Client: How does a small protein grip a site that mixes a strand's backbone groups, greasy side chains and charges of both signs?

Consultant: Polar groups that give up water need new partners, and nonpolar surfaces need a close fit. Here that problem is posed by a uracil-DNA glycosylase-like domain-containing protein from Acinetobacter. Every structure and outcome we discuss is computed, not measured.

Client: The target sequence is: MNKKLKLIISELSKQSFKDSFNPYKDTCDYFDAKNSYKVRKKNLEEYLEYFSKLNTIDLWIGRDLGYKGGRRTGIPFTSENNIKKLNLKLGLDLKILSKSKIISSEVSANTIWEIFNDLPNNIIFWNIYPFHPYETNNQLTNRKFNREEEIFGLRILELLITSLNIKRIICIGNDSVNSLKKINFIDIPIVSVRHPSYGGVTIFKNQMKNLYQIDNEKQINLF

The starting binder, a 63-residue minibinder, is: MTELRPGIRDAAALLRRARRGRGSVTIKPDPNDPDRFFVYFDENGILYIFRVTREELAALLRS

Computed backbone of the complex, before any changes:
Amino acid sequence: MNKKLKLIISELSKQSFKDSFNPYKDTCDYFDAKNSYKVRKKNLEEYLEYFSKLNTIDLWIGRDLGYKGGRRTGIPFTSENNIKKLNLKLGLDLKILSKSKIISSEVSANTIWEIFNDLPNNIIFWNIYPFHPYETNNQLTNRKFNREEEIFGLRILELLITSLNIKRIICIGNDSVNSLKKINFIDIPIVSVRHPSYGGVTIFKNQMKNLYQIDNEKQINLF
Amino acid sequence: MTELRPGIRDAAALLRRARRGRGSVTIKPDPNDPDRFFVYFDENGILYIFRVTREELAALLRS
């Protein structure tokens, strides 16, 4: 694993914020076994190593982790029920270590996966904020990241973008666009699509089909 | 022949489509850098965003 990717993993492993669950450092009393965060950290390491070998990468970027999704797997937009599919698709050996009897499934992750499963293997998932922010005293909620959390996430994202051959950024939802405009390396083209939540599933799927047009029509070199 | 850096090459194609009525273009100054602009293309509900210098913007508009 290259030095910049090791730095990303190291920086993620050190950071804590109030009312945020860091999947690479913290243990959830309800769902985790003793070493679950180490498994999520190894998942992210293997995931990033796969993309480090690619010459052209699309970055799909959301807002932050949800408690049913990437908080448990260590991989954004990927709930536990998607791990076997990710392993098959990318040739990985990601694992889940949990004391929960129920395999976790996140609606937004599943919607993403309905399109992603048939798309090229050069798409990396990320978020503006790489951890799970929750409302005070309720770890089974999702809140929007705050300014301090955004600043950290953008610093990590800068390391990611300079470490990988990312040629296009696809923002899933408007919150990601506004955050990305704050970083001075934004010479990579940005495309914004509707987030699939709150009635957006059909629009999201149609937009992704347009972006990843499979038919043999002449395509202007949009990307 | 206009030389555009790879990161904005597709903006020329999108601009040509907008000139033919396939989508729209909006140009706004970058509030954080007075010598840069955001160029937005809206085509079929997809928003494409390019951050360009003043010189790159001039070259794009000539393409």

How do they meet?

Consultant: In the model, the binder's third strand pairs with the target strand running from Ile190 to Ser192, flanked by target helices and a loop carrying Asp187. Residues numbered up to 63 are the binder's here, and higher ones the target's. Each trial is compared with the current lead, initially the starting binder.

Client: Trial 1 puts aspartate in place of Gly7, which grazes target Pro189, and valine in place of Ile49, which packs against Val177 and Ile190. What is the effect on affinity?

Consultant: None is discernible in the prediction, so the lead stays. Asp7 rests on Pro189, while the shorter Val49 loses its packing but keeps a backbone hydrogen bond to Ile190. The changes may be minor, or may cancel.

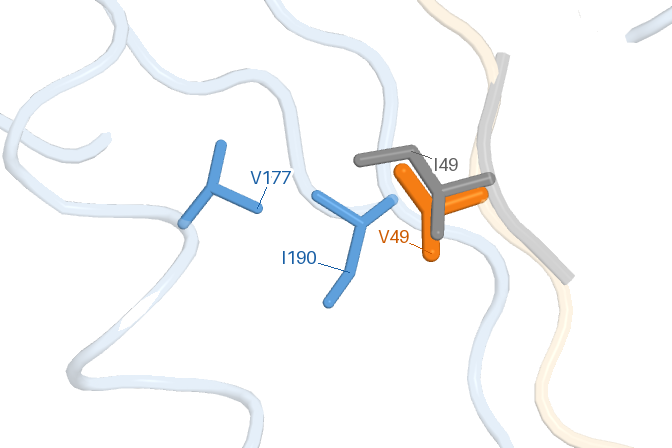
Valine in place of Ile49 near Val177 and Ile190, with the old side chain gray, the new one orange and target residues blue. Dashes in these pictures mark polar contacts in a single prediction; the text counts only contacts that most of the models share.

Client: Trial 2 pairs valine in place of Ile49 with arginine in place of Asn32, a loop residue that brushes target Lys181. Is binding strength sacrificed?

Consultant: No, predicted strength improves, and both edits enter the current lead. Val49 behaves as before, and Arg32 lies against Lys182. Its longer reach plausibly helps, though neither edit appears alone.

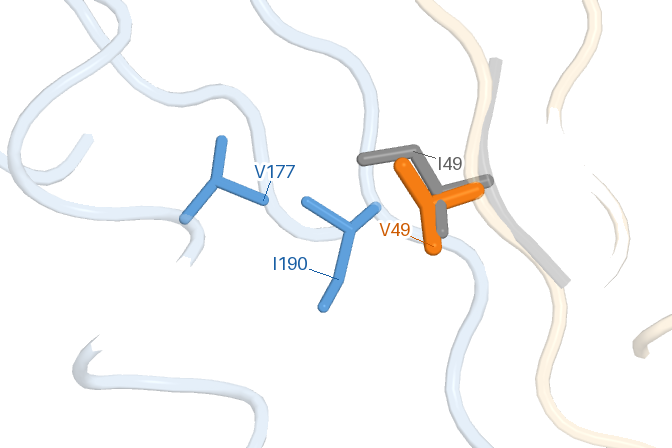
Valine in place of Ile49, beside target Val177 and Ile190.

Client: Trial 3 has lysine in place of Arg36, a second-strand residue salt-bridged to target Asp187, and threonine in place of Leu47, which packs on Ser192 and bonds to its backbone. Are they tolerated?

Consultant: No, much predicted affinity is lost. Thr47 keeps only the backbone bond, Lys36 finds no steady partner, and Phe50 leaves Pro189. Arg5 gains a salt bridge to Asp187, but the shorter side chains probably give up more than that restores.

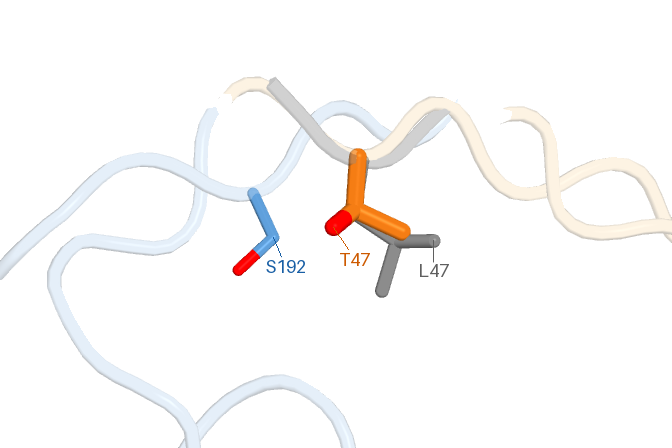
Threonine in place of Leu47, beside target Ser192.

Client: Trial 4 brings leucine in place of Ile8, glutamate in place of Ala13, tyrosine in place of Phe50 and valine in place of Ser63. Only Phe50 steadily touches the target, at Pro189. Which way does affinity move?

Consultant: It stays put in the prediction, and so does the lead. Tyr50 offers Pro189 a similar ring, and the other three remain off the interface. Arg5 loses its hydrogen bond to the Asp187 backbone at no evident net cost.

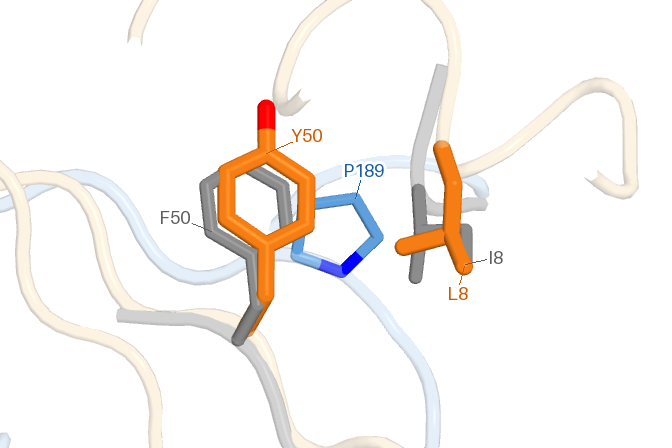
Tyrosine in place of Phe50 and leucine in place of Ile8, with target Pro189.

Client: Trial 5 uses tryptophan in place of Arg32, which lies on target Lys182, and alanine in place of Leu47, which lies on Ser192. Is it true that binding would be unaffected?

Consultant: No, predicted binding drops steeply, and the binder has no reliable placement. A rigid ring may fit the loop poorly, or alanine may leave a gap, but there are no trustworthy contacts to check.

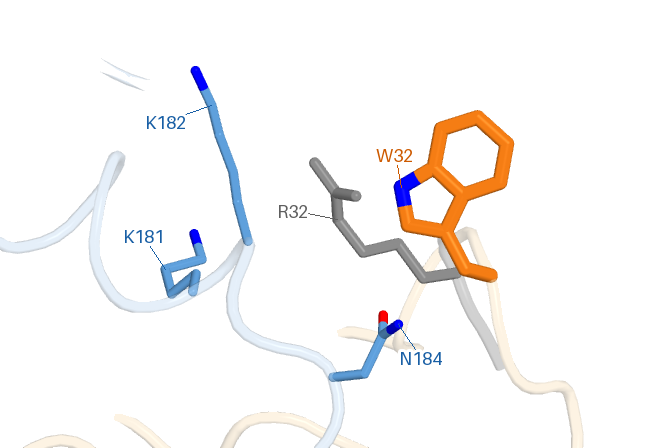
Tryptophan in place of Arg32, overlaid on the earlier design's pose near target Lys181, Lys182 and Asn184.

Client: Trial 6 puts lysine in place of Arg5, a loop residue bonded to the backbone of target Asp187, and lysine in place of Leu47, over Ser192. How does affinity respond?

Consultant: Predicted affinity decreases sharply. Lys5 only skims Asp187, and Lys47 keeps the backbone bond without the packing. Since trial 4 loses the Arg5 bond harmlessly, I suspect position 47 more.

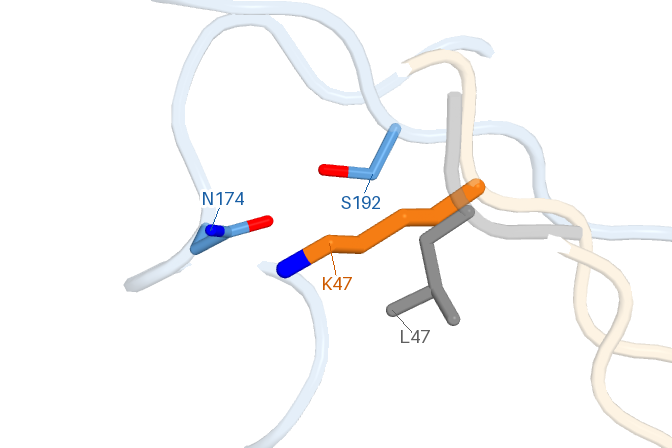
Lysine in place of Leu47, near target Asn174 and Ser192.

Client: Trial 7 has histidine in place of Arg36, the partner of target Asp187, and isoleucine in place of Ala59, in the second helix away from the interface. Does that sacrifice strength?

Consultant: Yes, predicted strength falls. Neither new residue holds the target. Histidine is shorter and mostly uncharged, so the missing salt bridge is a plausible cause, though Ile59 could contribute.

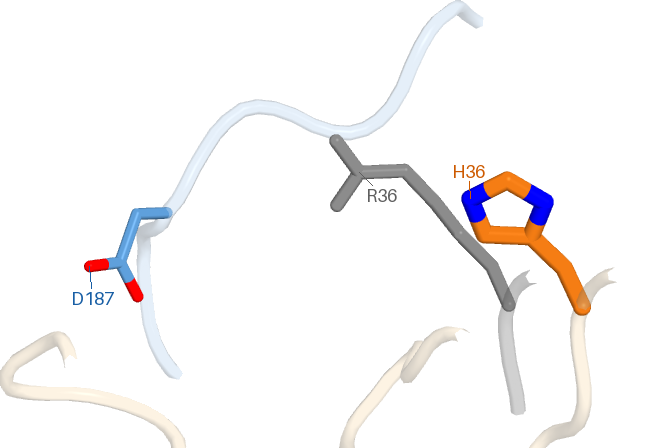
Histidine in place of Arg36, near target Asp187.

Client: Trial 8 tries histidine in place of Arg5, by target Asp187, and isoleucine in place of Leu47, against Ser192. Is that tolerated?

Consultant: No, the predicted loss is large. His5 does hydrogen-bond to Asp187, but Ile47 retains only its backbone bond. Isoleucine branches closer to the backbone than leucine, which suggests that shape matters here beyond greasiness.

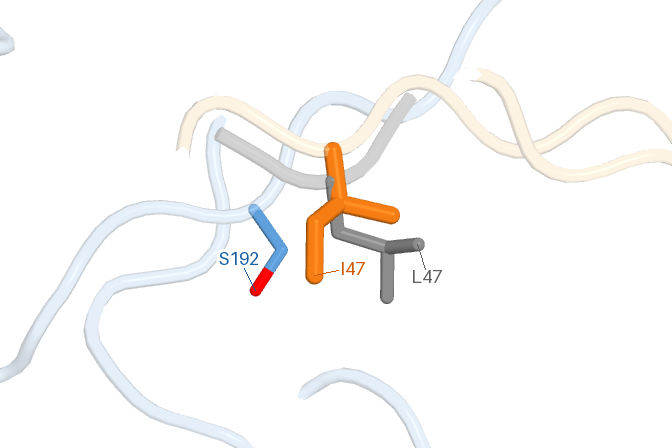
Isoleucine in place of Leu47, beside target Ser192.

Client: Trial 9 puts tyrosine in place of Gly45, whose loop backbone bonds to target Gln207, and glycine in place of Val49, which pairs with Ile190. Where does affinity go?

Consultant: Far downward in the prediction, with no dependable binding arrangement. Tyrosine could strain a turn suited to glycine, while glycine could loosen the pairing strand.

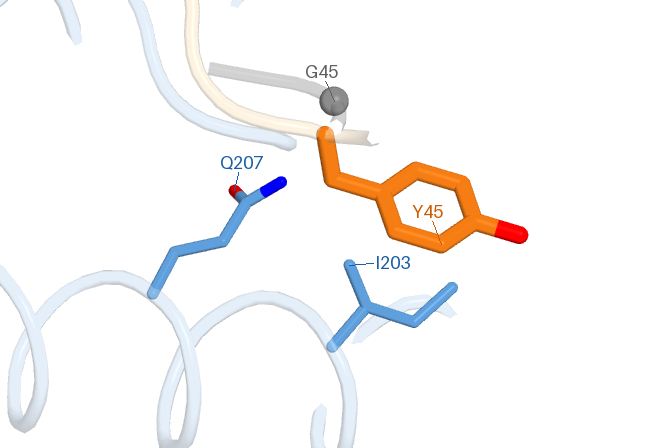
Tyrosine in place of Gly45, overlaid on the earlier design's pose near target Ile203 and Gln207.

Client: Trial 10 has phenylalanine in place of Arg32, against target Lys182, and glutamate in place of Arg51, which ends the third strand, packs on Ile186 and salt-bridges Asp187. Would binding be unaffected?

Consultant: No, it is expected to drop greatly, and the placement is again uncertain. Glu51 could repel Asp187, and a ring at 32 lacks arginine's flexibility and hydrogen-bond donors.

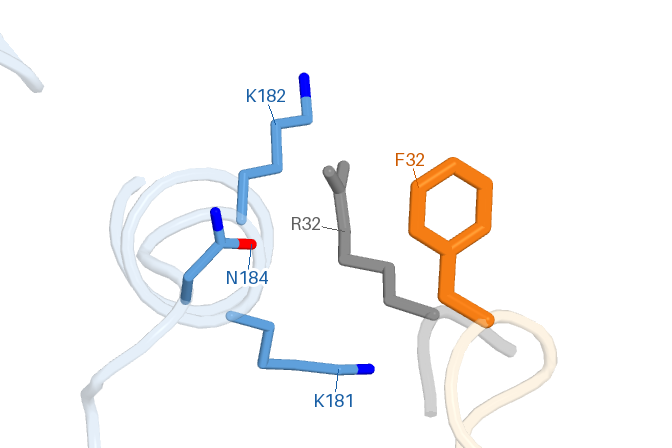
Phenylalanine in place of Arg32, overlaid on the earlier design's pose near target Lys181, Lys182 and Asn184.

Client: Trial 11 uses glycine in place of Glu3, a loop residue with no steady contact, and tyrosine in place of Phe50, on target Pro189. What is the effect?

Consultant: Predicted affinity increases, and both edits join the current lead. Gly3 stays off the interface and Tyr50 still rests on Pro189, so the contacts do not explain the gain.

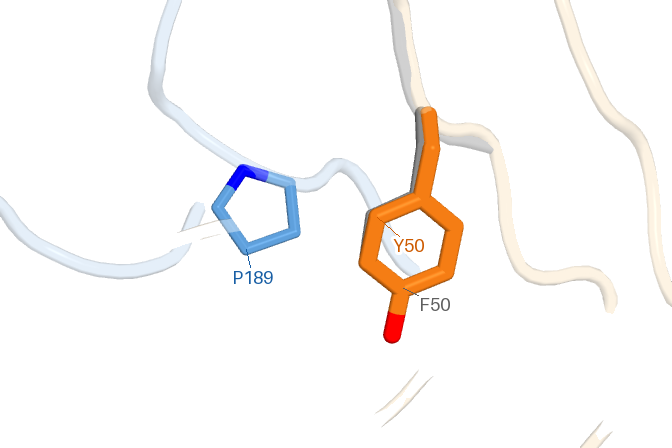
Tyrosine in place of Phe50, beside target Pro189.

Client: Trial 12 has leucine in place of Ile46, which packs on target Gln207 and Leu211, and lysine in place of Tyr48, which covers Val191 and Leu211. Is strength sacrificed?

Consultant: Yes, heavily, by prediction. Both new residues touch Val191, and Leu46 still meets Gln207, but neither reaches Leu211. Uncovering that leucine and bringing a charge to a greasy patch are likely costs.

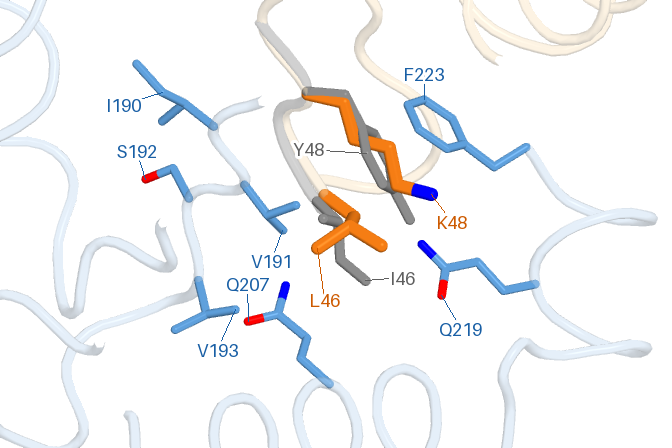
Leucine in place of Ile46 and lysine in place of Tyr48, with target residues including Val191 and Gln207.

Client: Trial 13 puts methionine in place of Arg36, which now has no steady contact, and threonine in place of Gly45, bonded to target Gln207. Are these tolerated?

Consultant: No, predicted affinity is lost. Met36 makes no lasting contact, while Thr45 keeps the backbone bond and adds another to Gln207. The contacts do not account for the decline, which might reflect loop strain or the lost positive charge.

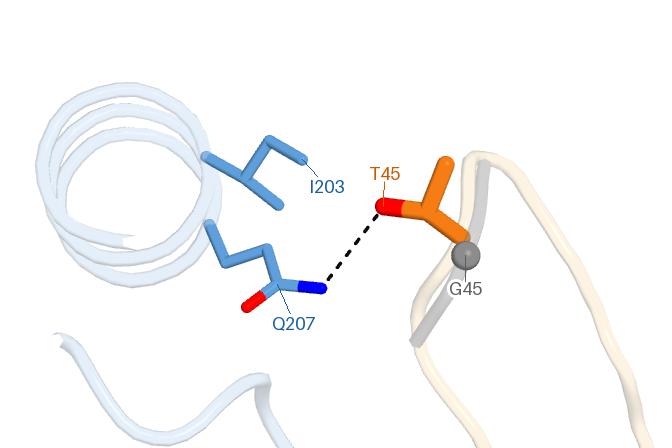
Threonine in place of Gly45, near target Ile203 and Gln207.

Client: Trial 14 brings leucine in place of Gly45, by target Gln207, and valine in place of Arg51, now lightly touching Asn184, Phe185 and Ile186. Which direction does affinity take?

Consultant: Steeply downward, as modelled. Leu45 keeps the backbone bond, but Val51 loses touch and the binder shifts. Despite new contacts elsewhere, Tyr48 leaves Leu211 and Tyr50 leaves Pro189, so the strand seems less well seated.

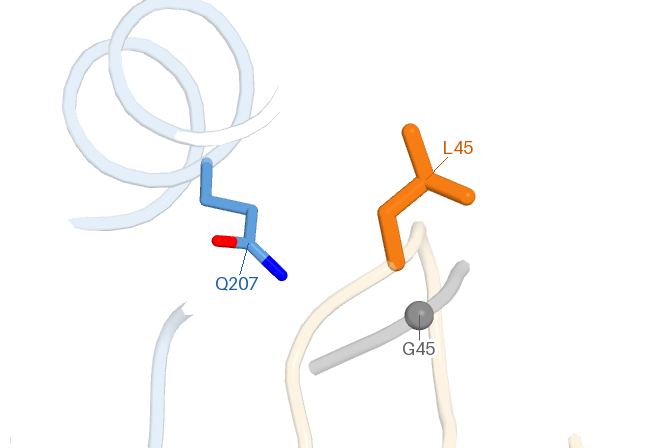
Leucine in place of Gly45, beside target Gln207.

Client: Trial 15 has proline in place of Gly7, leucine in place of Ile8, glutamate in place of Arg22 and glutamate in place of Tyr40. Gly7, in the first helix, grazes target Pro189, and Tyr40, on the second strand, hydrogen-bonds to Lys181; the others have no steady contact. Would binding be unaffected?

Consultant: No, predicted binding rises, and all four edits enter the current lead. Glu40 salt-bridges Lys181, Pro7 packs on Pro189, and Leu47 gains Val177, while Leu8 and Glu22 stay off the interface. Charge pairing and closer packing may outweigh binder Lys28 now sitting near the like-charged Lys181, but no edit is isolated.

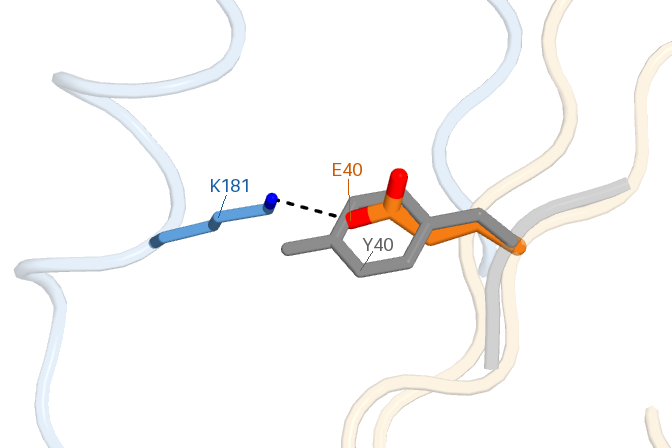
Glutamate in place of Tyr40, beside target Lys181.

Client: Trial 16 uses leucine in place of Val49, paired with target Ile190, and tryptophan in place of Tyr50, on Pro189. How does affinity respond?

Consultant: Predicted affinity decreases greatly. Leu49 adds packing on Ile190 and Trp50 still meets Pro189, but Ile46 loses Leu211 and Leu47 loses Val177. The extra bulk may pry the neighbors away.

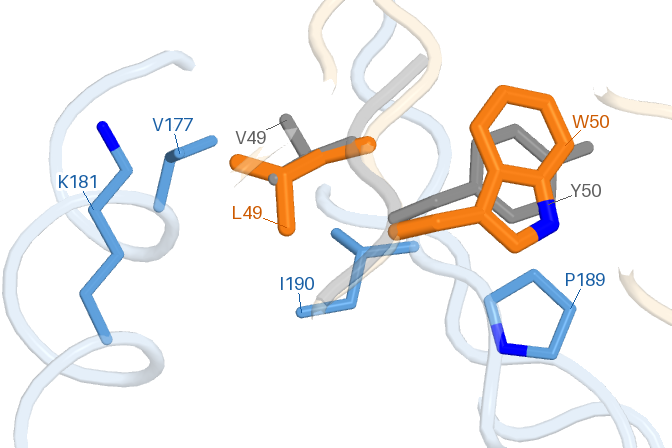
Leucine in place of Val49 and tryptophan in place of Tyr50, with target Val177, Lys181, Pro189 and Ile190.

Client: Which design is best overall?

Consultant: The lead from trial 15, which also carries the edits of trials 2 and 11. It is predicted to bind far better than the start, with a confidently modelled interface. Its sequence is: MTGLRPPLRDAAALLRRARRGEGSVTIKPDPRDPDRFFVEFDENGILYVYRVTREELAALLRS

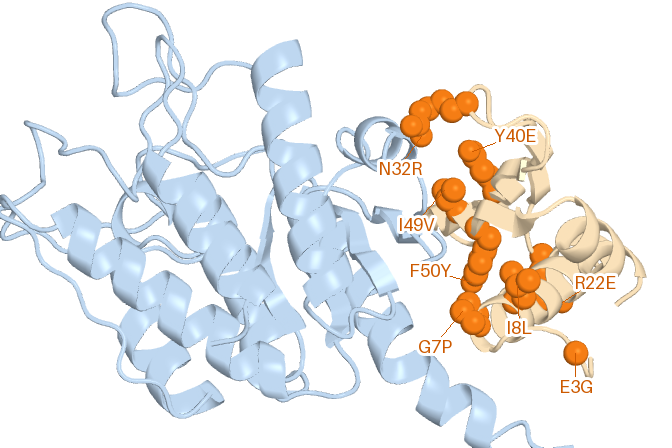
The final complex, with the target pale blue, the binder pale orange and side chains that differ from the start as orange spheres.

Client: What does this target want from a binder?

Consultant: The predictions favor a strand whose backbone pairs with target Ser192 and Ile190 through binder positions 47 and 49. They favor Leu47 against Val177 and Ser192, Ile46 and Tyr48 covering Leu211, a compact Val49, and Tyr50 and Pro7 on Pro189, with glycine at 45 beside Gln207.

Around that core, they favor Phe38 and an acidic Glu40 at target Lys181, Arg32 reaching Lys182 and Asn184, and Arg51 meeting Asn184 and Asp187. Arg5 and Arg36 seem worth keeping, though neither holds a steady contact in the final model.

Because the edits come in groups, the cautions are inferences: avoid replacing Leu47 or Gly45, putting rings at 32, removing the positive charge at 51, placing a charge at 48, or enlarging 49 and 50 together.